# A minibinder against yeast succinate dehydrogenase assembly factor 3

The starting design is a three-helix minibinder of 79 residues, set against mitochondrial succinate dehydrogenase assembly factor 3 from Saccharomyces cerevisiae.

Target sequence: ATHNSQLLLPPLVLYRRILRQHKLLPGPQREMGDQYVRNEFKLHKDIDNPLHIVGFLASWQDYLHMISNGKWKDATLSSETLEKLSPEQTVQLYELMKETQKLHQDNEIESSKDVKRNNKD

Starting design: MSLKEKVEEIKRHLFRFALVILKNHLKISNEGGPERPRVLREFFEKVKKVIKSLREMLEGGQDEELSKEVKEAYAVLEQ

Computed backbone of the complex, before any changes:
């Protein structure tokens, strides 16, 4: 009614807008994101507690804004958020971080090439 | 931008995307039930697989099918 000034989208509208924004992501990222969102909306389909429904939608609306404005590319986790991770989530994040930081093997050949034989000294 | 630099940028973007997903996952109440941990686990496994395949593509291109798929999917971002 008129007393609710919060602009909260209906669930199906919100879901469709998130998928629309995911179309702007590269194919593998889009596929992973679409599947995650679909599964979460499916798992929360039957919630009938109004406070939990509002919280669910508000969280996804914040997510929509983050992916729509490009700020997701600079995302970080606060120390408080890190402390809330389960042991499994901590391991998953750590493994992902390590995989991201690994470098491929061919980075030293260029330096050797510069010294291939003495220059004119 | 070299292929190496583009792959590293894509890896960073994938990691950042995973952080956004994790943050949102933690903000949502657990009313979705006991399947929620599996849903997040599957997402993380897929992200790790793509990141690993991107690195392997640079090291030797041994997975030519995945390398082609990744190149095609990210070609739009080169603009």
């Amino acid at each position: 009614a008129t007393h609710n000034s919060q602009l909260l989208l209906p669930p199906l509208v919100l879901y469709r807008r998130i998928l629309r924004q995911h179309k702007l992501l590269p194919g593998p990222q889009r596929e992973m994101g679409d599947q995650y969102v679909r599964n979460e909306f499916k798992l929360h389909k039957d919630i009938d507690n109004p406070l939990h429904i509002v919280g669910f939608l508000a969280s996804w609306q914040d997510y929509l804004h983050m992916i729509s404005n490009g700020k997701w590319k600079d995302a970080t986790l606060s120390s408080e958020t890190l402390e809330k991770l389960s042991p499994e989530q901590t391991v998953q994040l750590y493994e992902l971080m390590k995989e991201t930081q690994k470098l491929h093997q061919d980075n030293e050949i260029e330096s050797s090439k510069d010294v291939k034989r003495n220059n004119k000294d | 931008m070299s292929l190496k630099e583009k792959v590293e940028e894509i890896k960073r973007h994938l990691f950042r995307f995973a952080l956004v997903i994790l943050k949102n996952h933690l903000k949502i109440s657990n009313e979705g039930g006991p399947e929620r941990p599996r849903v997040l686990r599957e997402f993380f496994e897929k992200v790790k697989k793509v990141i690993k395949s991107l690195r392997e593509m640079l090291e030797g291109g041994q997975d030519e099918e995945l390398s082609k798929e990744v190149k095609e999917a990210y070609a739009v971002l080169e603009q």

Binder helix 1 lays F15, F17, V20 and I21 against a largely hydrophobic surface that includes target Y36, Y63, W72 and L96. The following loop passes target H44 and H52. Helix 2 meets target M32 and the acidic pair E95 and E99, while helix 3 reaches target P26 and P28.

All structures and binding effects here are model predictions, and experiments might show otherwise. Each variant is built from and compared with the parent, the best design so far.

## Helix 1 and the following loop

What does K23->E/N30->G do, in helix 1 and the loop? Predicted binding is unchanged, so the parent stays. Binder K23 rests on target L77, whereas E23 hydrogen-bonds to target S78 and T81. Position 30 has no lasting contact in either form. New hydrogen bonds need not bring a net gain, since polar groups give up water to make them.

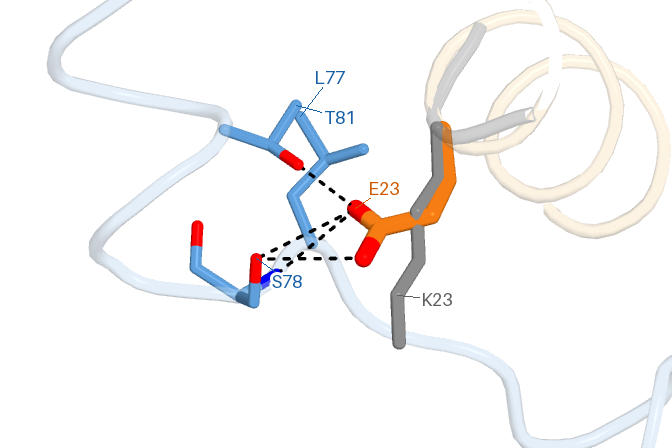
K23->E beside target L77, S78 and T81, with the old side chain gray, the new one orange and target residues blue. These views use one predicted model apiece and draw its polar contacts as dashes; some don't hold up in repeat predictions, and the text doesn't count them.

How does the loop pair S29->H/E31->H fare? It leaves predicted binding about the same. H29 gains a hydrogen bond to target E40, and H31 bonds to target H52 through its backbone. Binder R36 loses its salt bridge to that same E40, so one interaction may simply replace another.

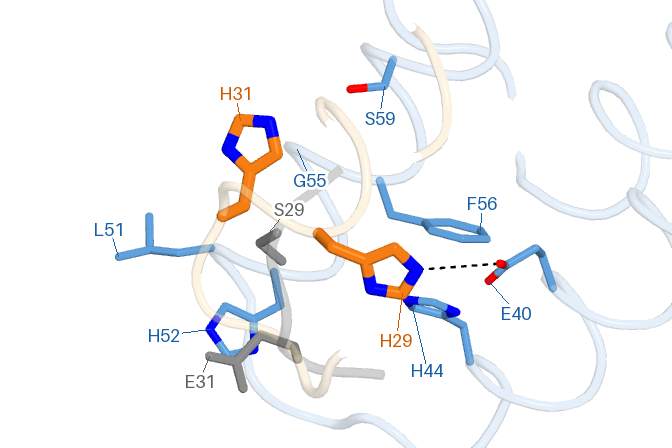
S29->H/E31->H near target E40, H44 and H52, with the old binder laid onto the new pose.

What follows from N24->L/K46->S, in helices 1 and 2? Predicted binding holds steady. L24 keeps the contact with target Y63 and adds target S59 and W60, while S46 still touches target M32. Binder I28 loses its hold on W60, suggesting that packing is merely redistributed.

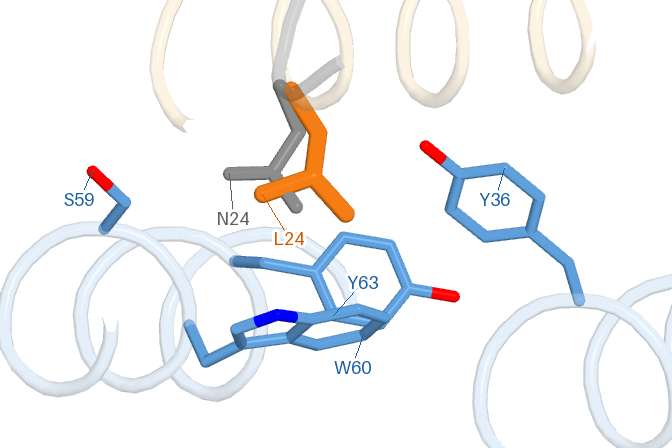
N24->L among target Y36, S59, W60 and Y63.

## Around the target's acidic helix

Does K11->S/K52->H, in helices 1 and 2, make a difference? Predicted binding is essentially unchanged. K11 hydrogen-bonds to the backbone of target T100 and K102, and K52 lies against target E99. Their shorter replacements only graze the target, so neither lysine appears essential.

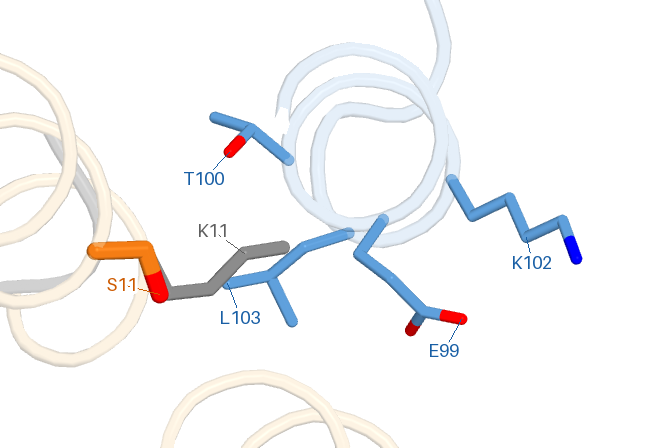
K11->S near target E99, T100, K102 and L103.

What about H13->Y/I51->M, in the same two helices? There is no real change in predicted binding. Tyrosine covers target W72 and K73 as histidine does, adding a backbone hydrogen bond to target Q29. Methionine takes over isoleucine's place on target E99 and T100. Both seem to do much the same job as before.

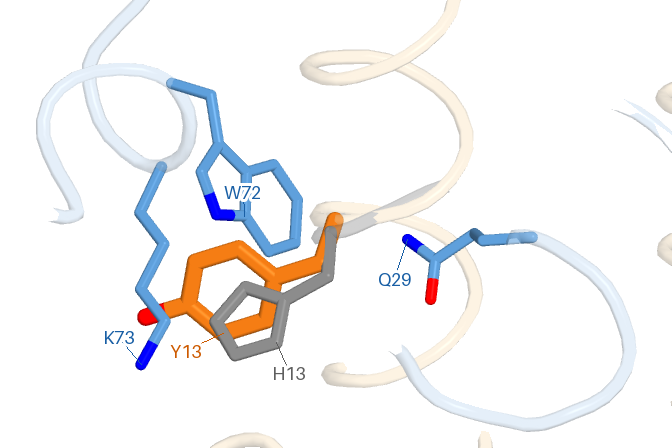
H13->Y with target Q29, W72 and K73.

How does G32->F/K48->L, in the loop and helix 2, compare? Predicted binding stays level. F32 lies on target H44 and H52 but lacks glycine's backbone hydrogen bond to H44. L48 touches target L96 and E99 and gives up lysine's salt bridge to target E95. Added nonpolar contact may offset the lost polar bonds.

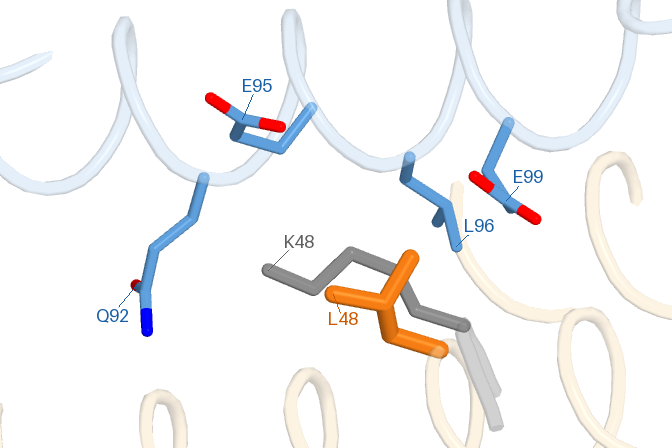
K48->L near target Q92, E95, L96 and E99.

What happens with K48->L/K52->R, both in helix 2? The pair leaves predicted binding unchanged. Position 48 again loses its salt bridge, but R52 pairs with both target E95 and E99, where K52 only touches E99. Arginine plausibly takes over the job of balancing this acidic patch.

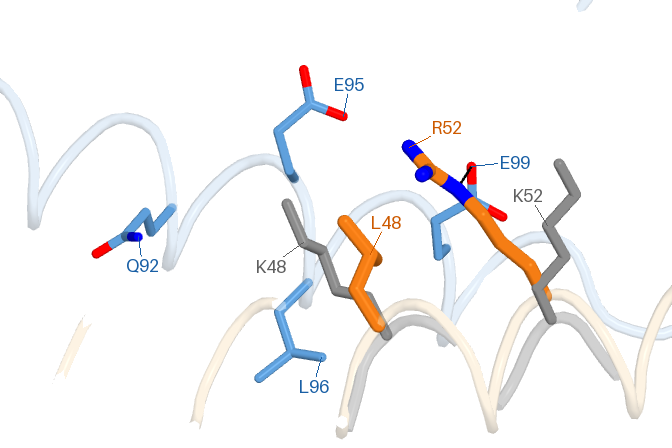
K48->L/K52->R facing target E95, L96 and E99.

What does F44->L do alone in helix 2? Predicted binding is slightly improved, and this variant becomes the parent. Phenylalanine contacts target Q92 and L96, while leucine keeps only Q92. That loss does not itself explain the gain. A smaller hydrophobic group may let the interface settle differently, as binder F17 now reaches target I67 and binder L26 reaches target K84.

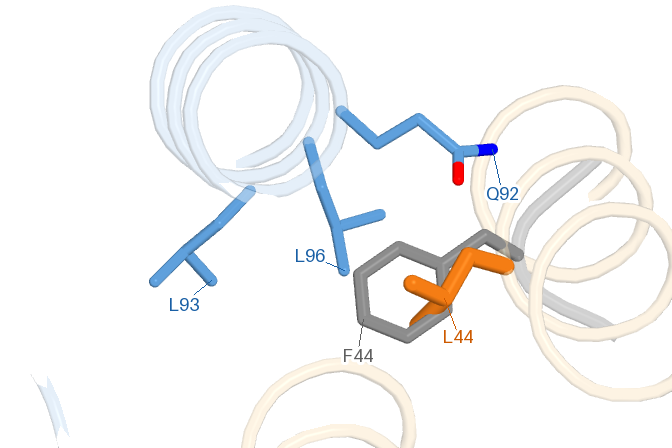
F44->L beside target Q92, L93 and L96.

## Along helices 1 and 2

How does the helix 1 pair R12->E/K23->E fare? It slightly improves predicted binding, and both swaps are carried forward. Position 12 only skims the target before and after. K23 brushes target L77, whereas E23 hydrogen-bonds to target S78 and T81, whose hydroxyls suit a carboxylate. The same bonds bring no gain in K23->E/N30->G, so the companion swap or the different parent may matter.

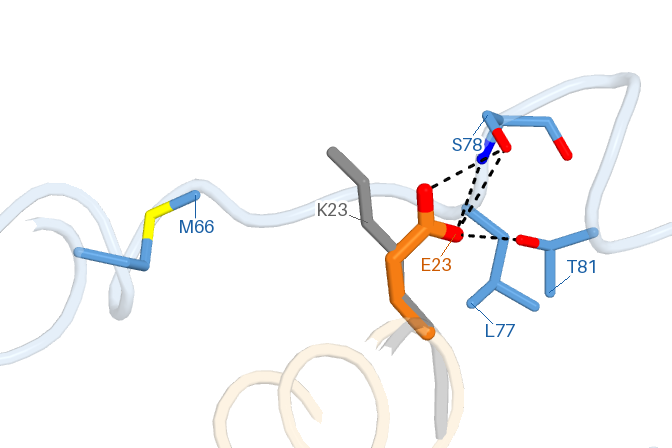
K23->E with target M66, L77, S78 and T81.

What does K48->L do by itself in helix 2? Predicted binding is slightly reduced, so the parent keeps lysine. Leucine retains contact with target E95, L96 and E99 but cannot form the salt bridge to E95. That probably carries a small cost, which companion swaps or the different parent may mask in the earlier L48 variants.

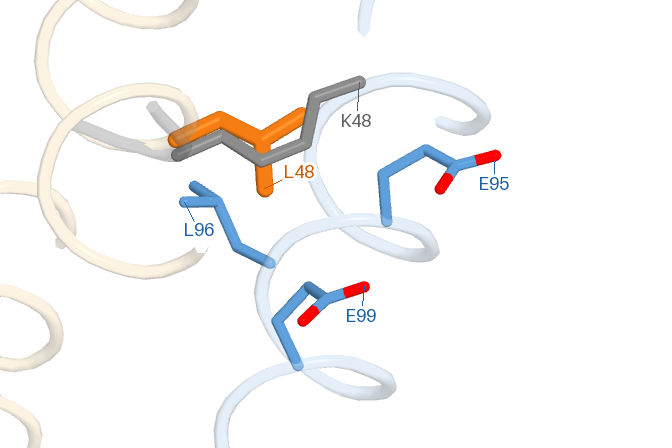
K48->L against target E95, L96 and E99.

What comes of E8->I/H13->Y in helix 1? The variant has reduced predicted binding. I8 settles on target L103 and H104, where glutamate makes only glancing contact, and Y13 stays on target W72 and K73. Elsewhere, binder V20 loses target M66. Tyrosine is tolerated in H13->Y/I51->M, which casts suspicion on I8, but neither swap is isolated and their own contacts offer no explanation.

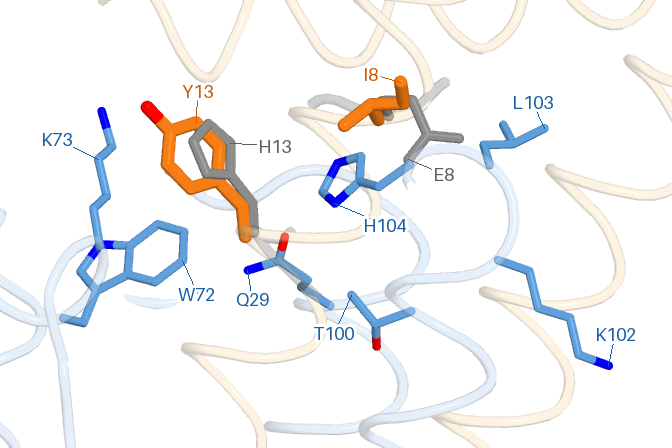
E8->I/H13->Y with target W72, K73, L103 and H104.

How does V20->G/L44->N, in helices 1 and 2, turn out? Predicted binding is greatly reduced. Valine sits among target Y63, M66 and W72, a hydrophobic cluster that glycine cannot fill, and glycine also tends to destabilize helices. N44 trades packing on target Q92 for a hydrogen bond to its backbone. Losing valine is the likelier cause, though both swaps may contribute.

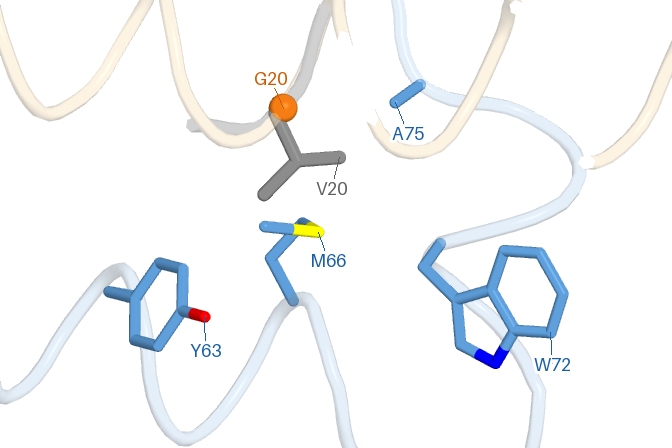
V20->G among target Y63, M66, W72 and A75.

What is the effect of E12->Q/I51->N, in helices 1 and 2? A slight reduction in predicted binding follows. Position 12 remains on the fringe of target T100. I51 leans on target E99, whereas asparagine hydrogen-bonds to T100. The cost could lie in lost nonpolar contact, asparagine's weaker preference for helices, or the missing charge at position 12.

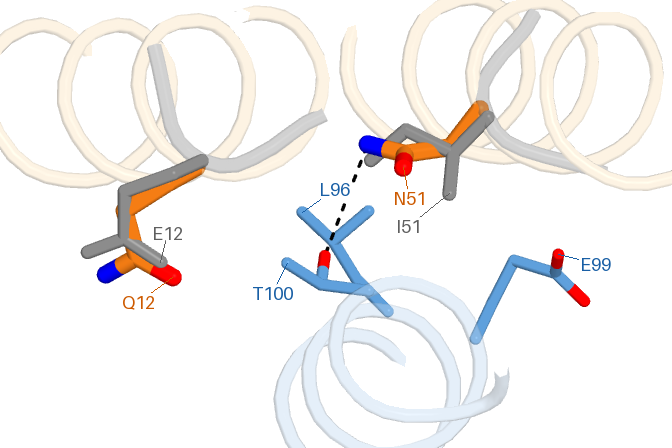
E12->Q/I51->N near target L96, E99 and T100.

Where does F15->G/R55->K, also in helices 1 and 2, leave the design? Its predicted binding is sharply reduced. F15 spreads over target L93, L96, M97 and T100, and glycine leaves that mostly oily surface almost untouched. K55 keeps arginine's charge but not its salt bridge to target E99. The missing ring probably matters most, although the pair cannot separate the two losses.

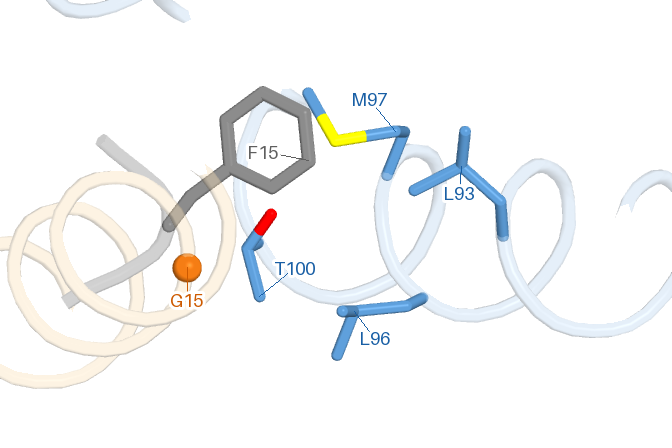
F15->G against target L93, L96, M97 and T100.

## The loop, helix 3 and the rim

What does G32->S/R41->N do, in the loop and helix 2? It reduces predicted binding. Serine sits more firmly than glycine on target L43 and H44. N41 hydrogen-bonds to target Q92 but loses arginine's salt bridge to target E88. Either the lost charge or a loop shape that favors glycine could be responsible, though the earlier tolerance of F32 argues against a strict need for glycine.

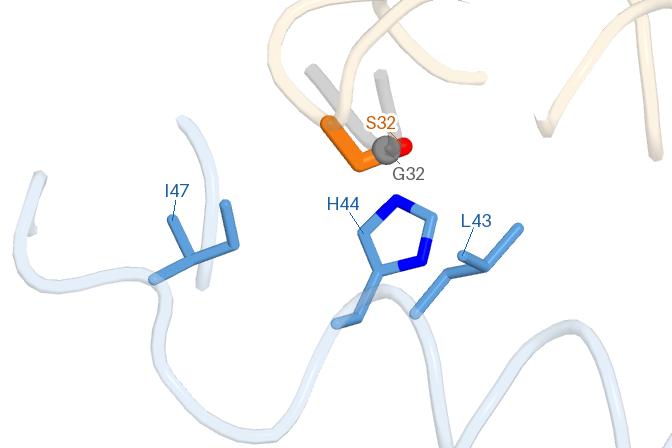
G32->S beside target L43, H44 and I47.

How does E69->F/A73->Y fare in helix 3? Predicted binding is improved, and this variant becomes the parent. Position 69 moves from target M32 to P28, where binder A73 previously rests. Y73 lies on target P26 and hydrogen-bonds to target Q29, and binder V76 and L77 also reach P26. Aromatic rings stack well on proline, which may explain the pair's gain.

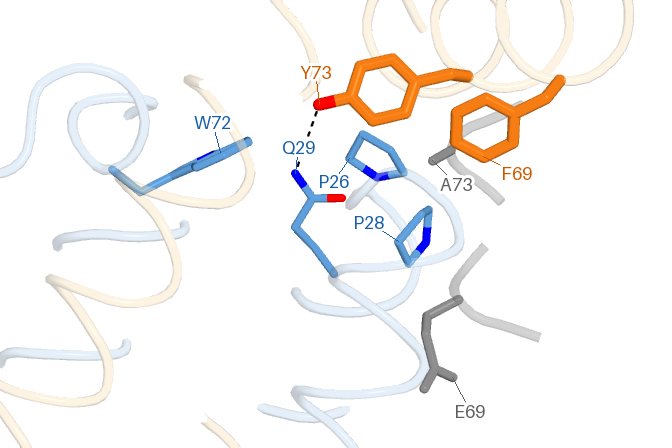
E69->F/A73->Y near target P26, P28 and Q29, with the old binder laid onto the new pose.

What happens with K11->L/K46->M, in helices 1 and 2? Predicted binding is unchanged. L11 has less contact with target T100 than lysine does, while M46 keeps target M32 and adds target Q35. Both positions also accept serine in earlier variants, so they seem permissive.

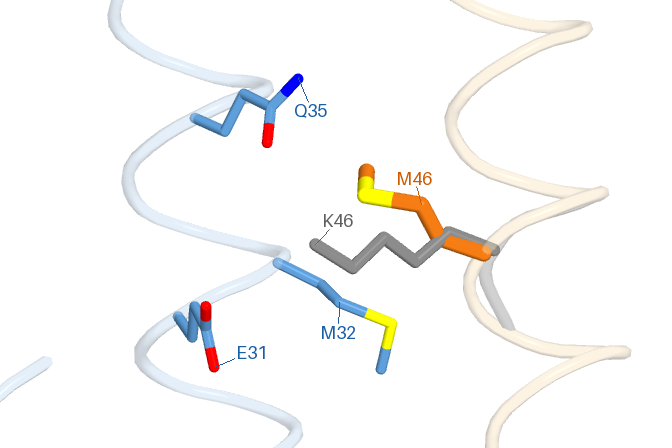
K46->M with target E31, M32 and Q35.

And R16->K/S29->P, in helix 1 and the loop? Predicted binding remains about the same, and the parent stays. K16 preserves arginine's hydrogen bond to the backbone of target A75 and adds a salt bridge to target D121. P29 rests on target H52 and G55, where serine makes little contact. Lost packing elsewhere, including binder H25 on target Y36, may cancel these additions.

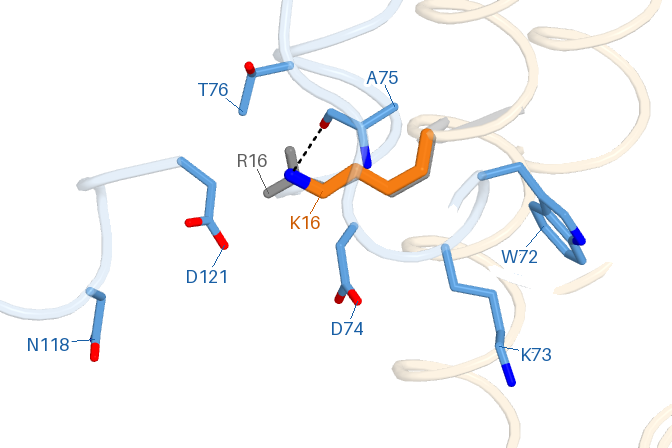
R16->K near target K73, D74, A75 and D121.

## What this target wants from a binder

The best design carries R12->E/K23->E/F44->L/E69->F/A73->Y. Its predicted binding is greatly improved over the start, and its interface is modelled with confidence.

Final design: MSLKEKVEEIKEHLFRFALVILENHLKISNEGGPERPRVLREFLEKVKKVIKSLREMLEGGQDEELSKFVKEYYAVLEQ

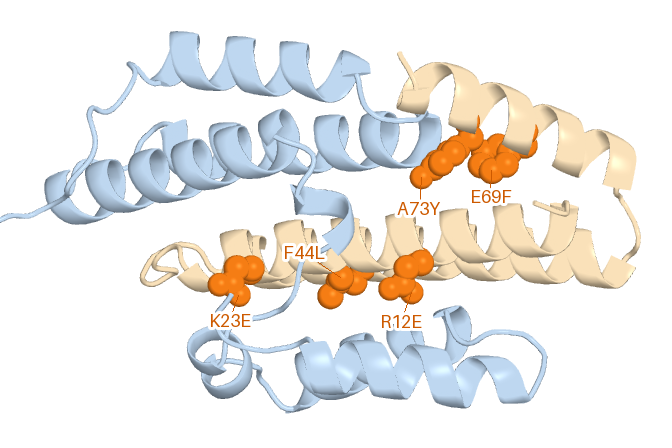
The final complex, with the target pale blue, the binder pale orange and side chains that differ from the start as orange spheres.

The predictions favor a hydrophobic face on helix 1, with F15 on target L96 and M97, and V20 among target Y63, M66 and W72. Binder F17 and I21 extend this face, although no variant tests them. E23 offers a hydrogen-bond acceptor to target S78 and T81 and is favored together with E12.

On helix 2, the predictions slightly prefer leucine to phenylalanine at position 44, and favor keeping positive side chains such as K48 and R55 opposite target E95 and E99. On helix 3, they favor the aromatic pair F69 and Y73 over the target's prolines.

The main thing to avoid appears to be glycine at binder position 15 or 20, as the variants carrying it lose the most predicted binding. Pairs that put asparagine at 41, 44 or 51 are also disfavored, as is E8->I/H13->Y. Extra contacts in the loop bring no predicted gain in the combinations tried.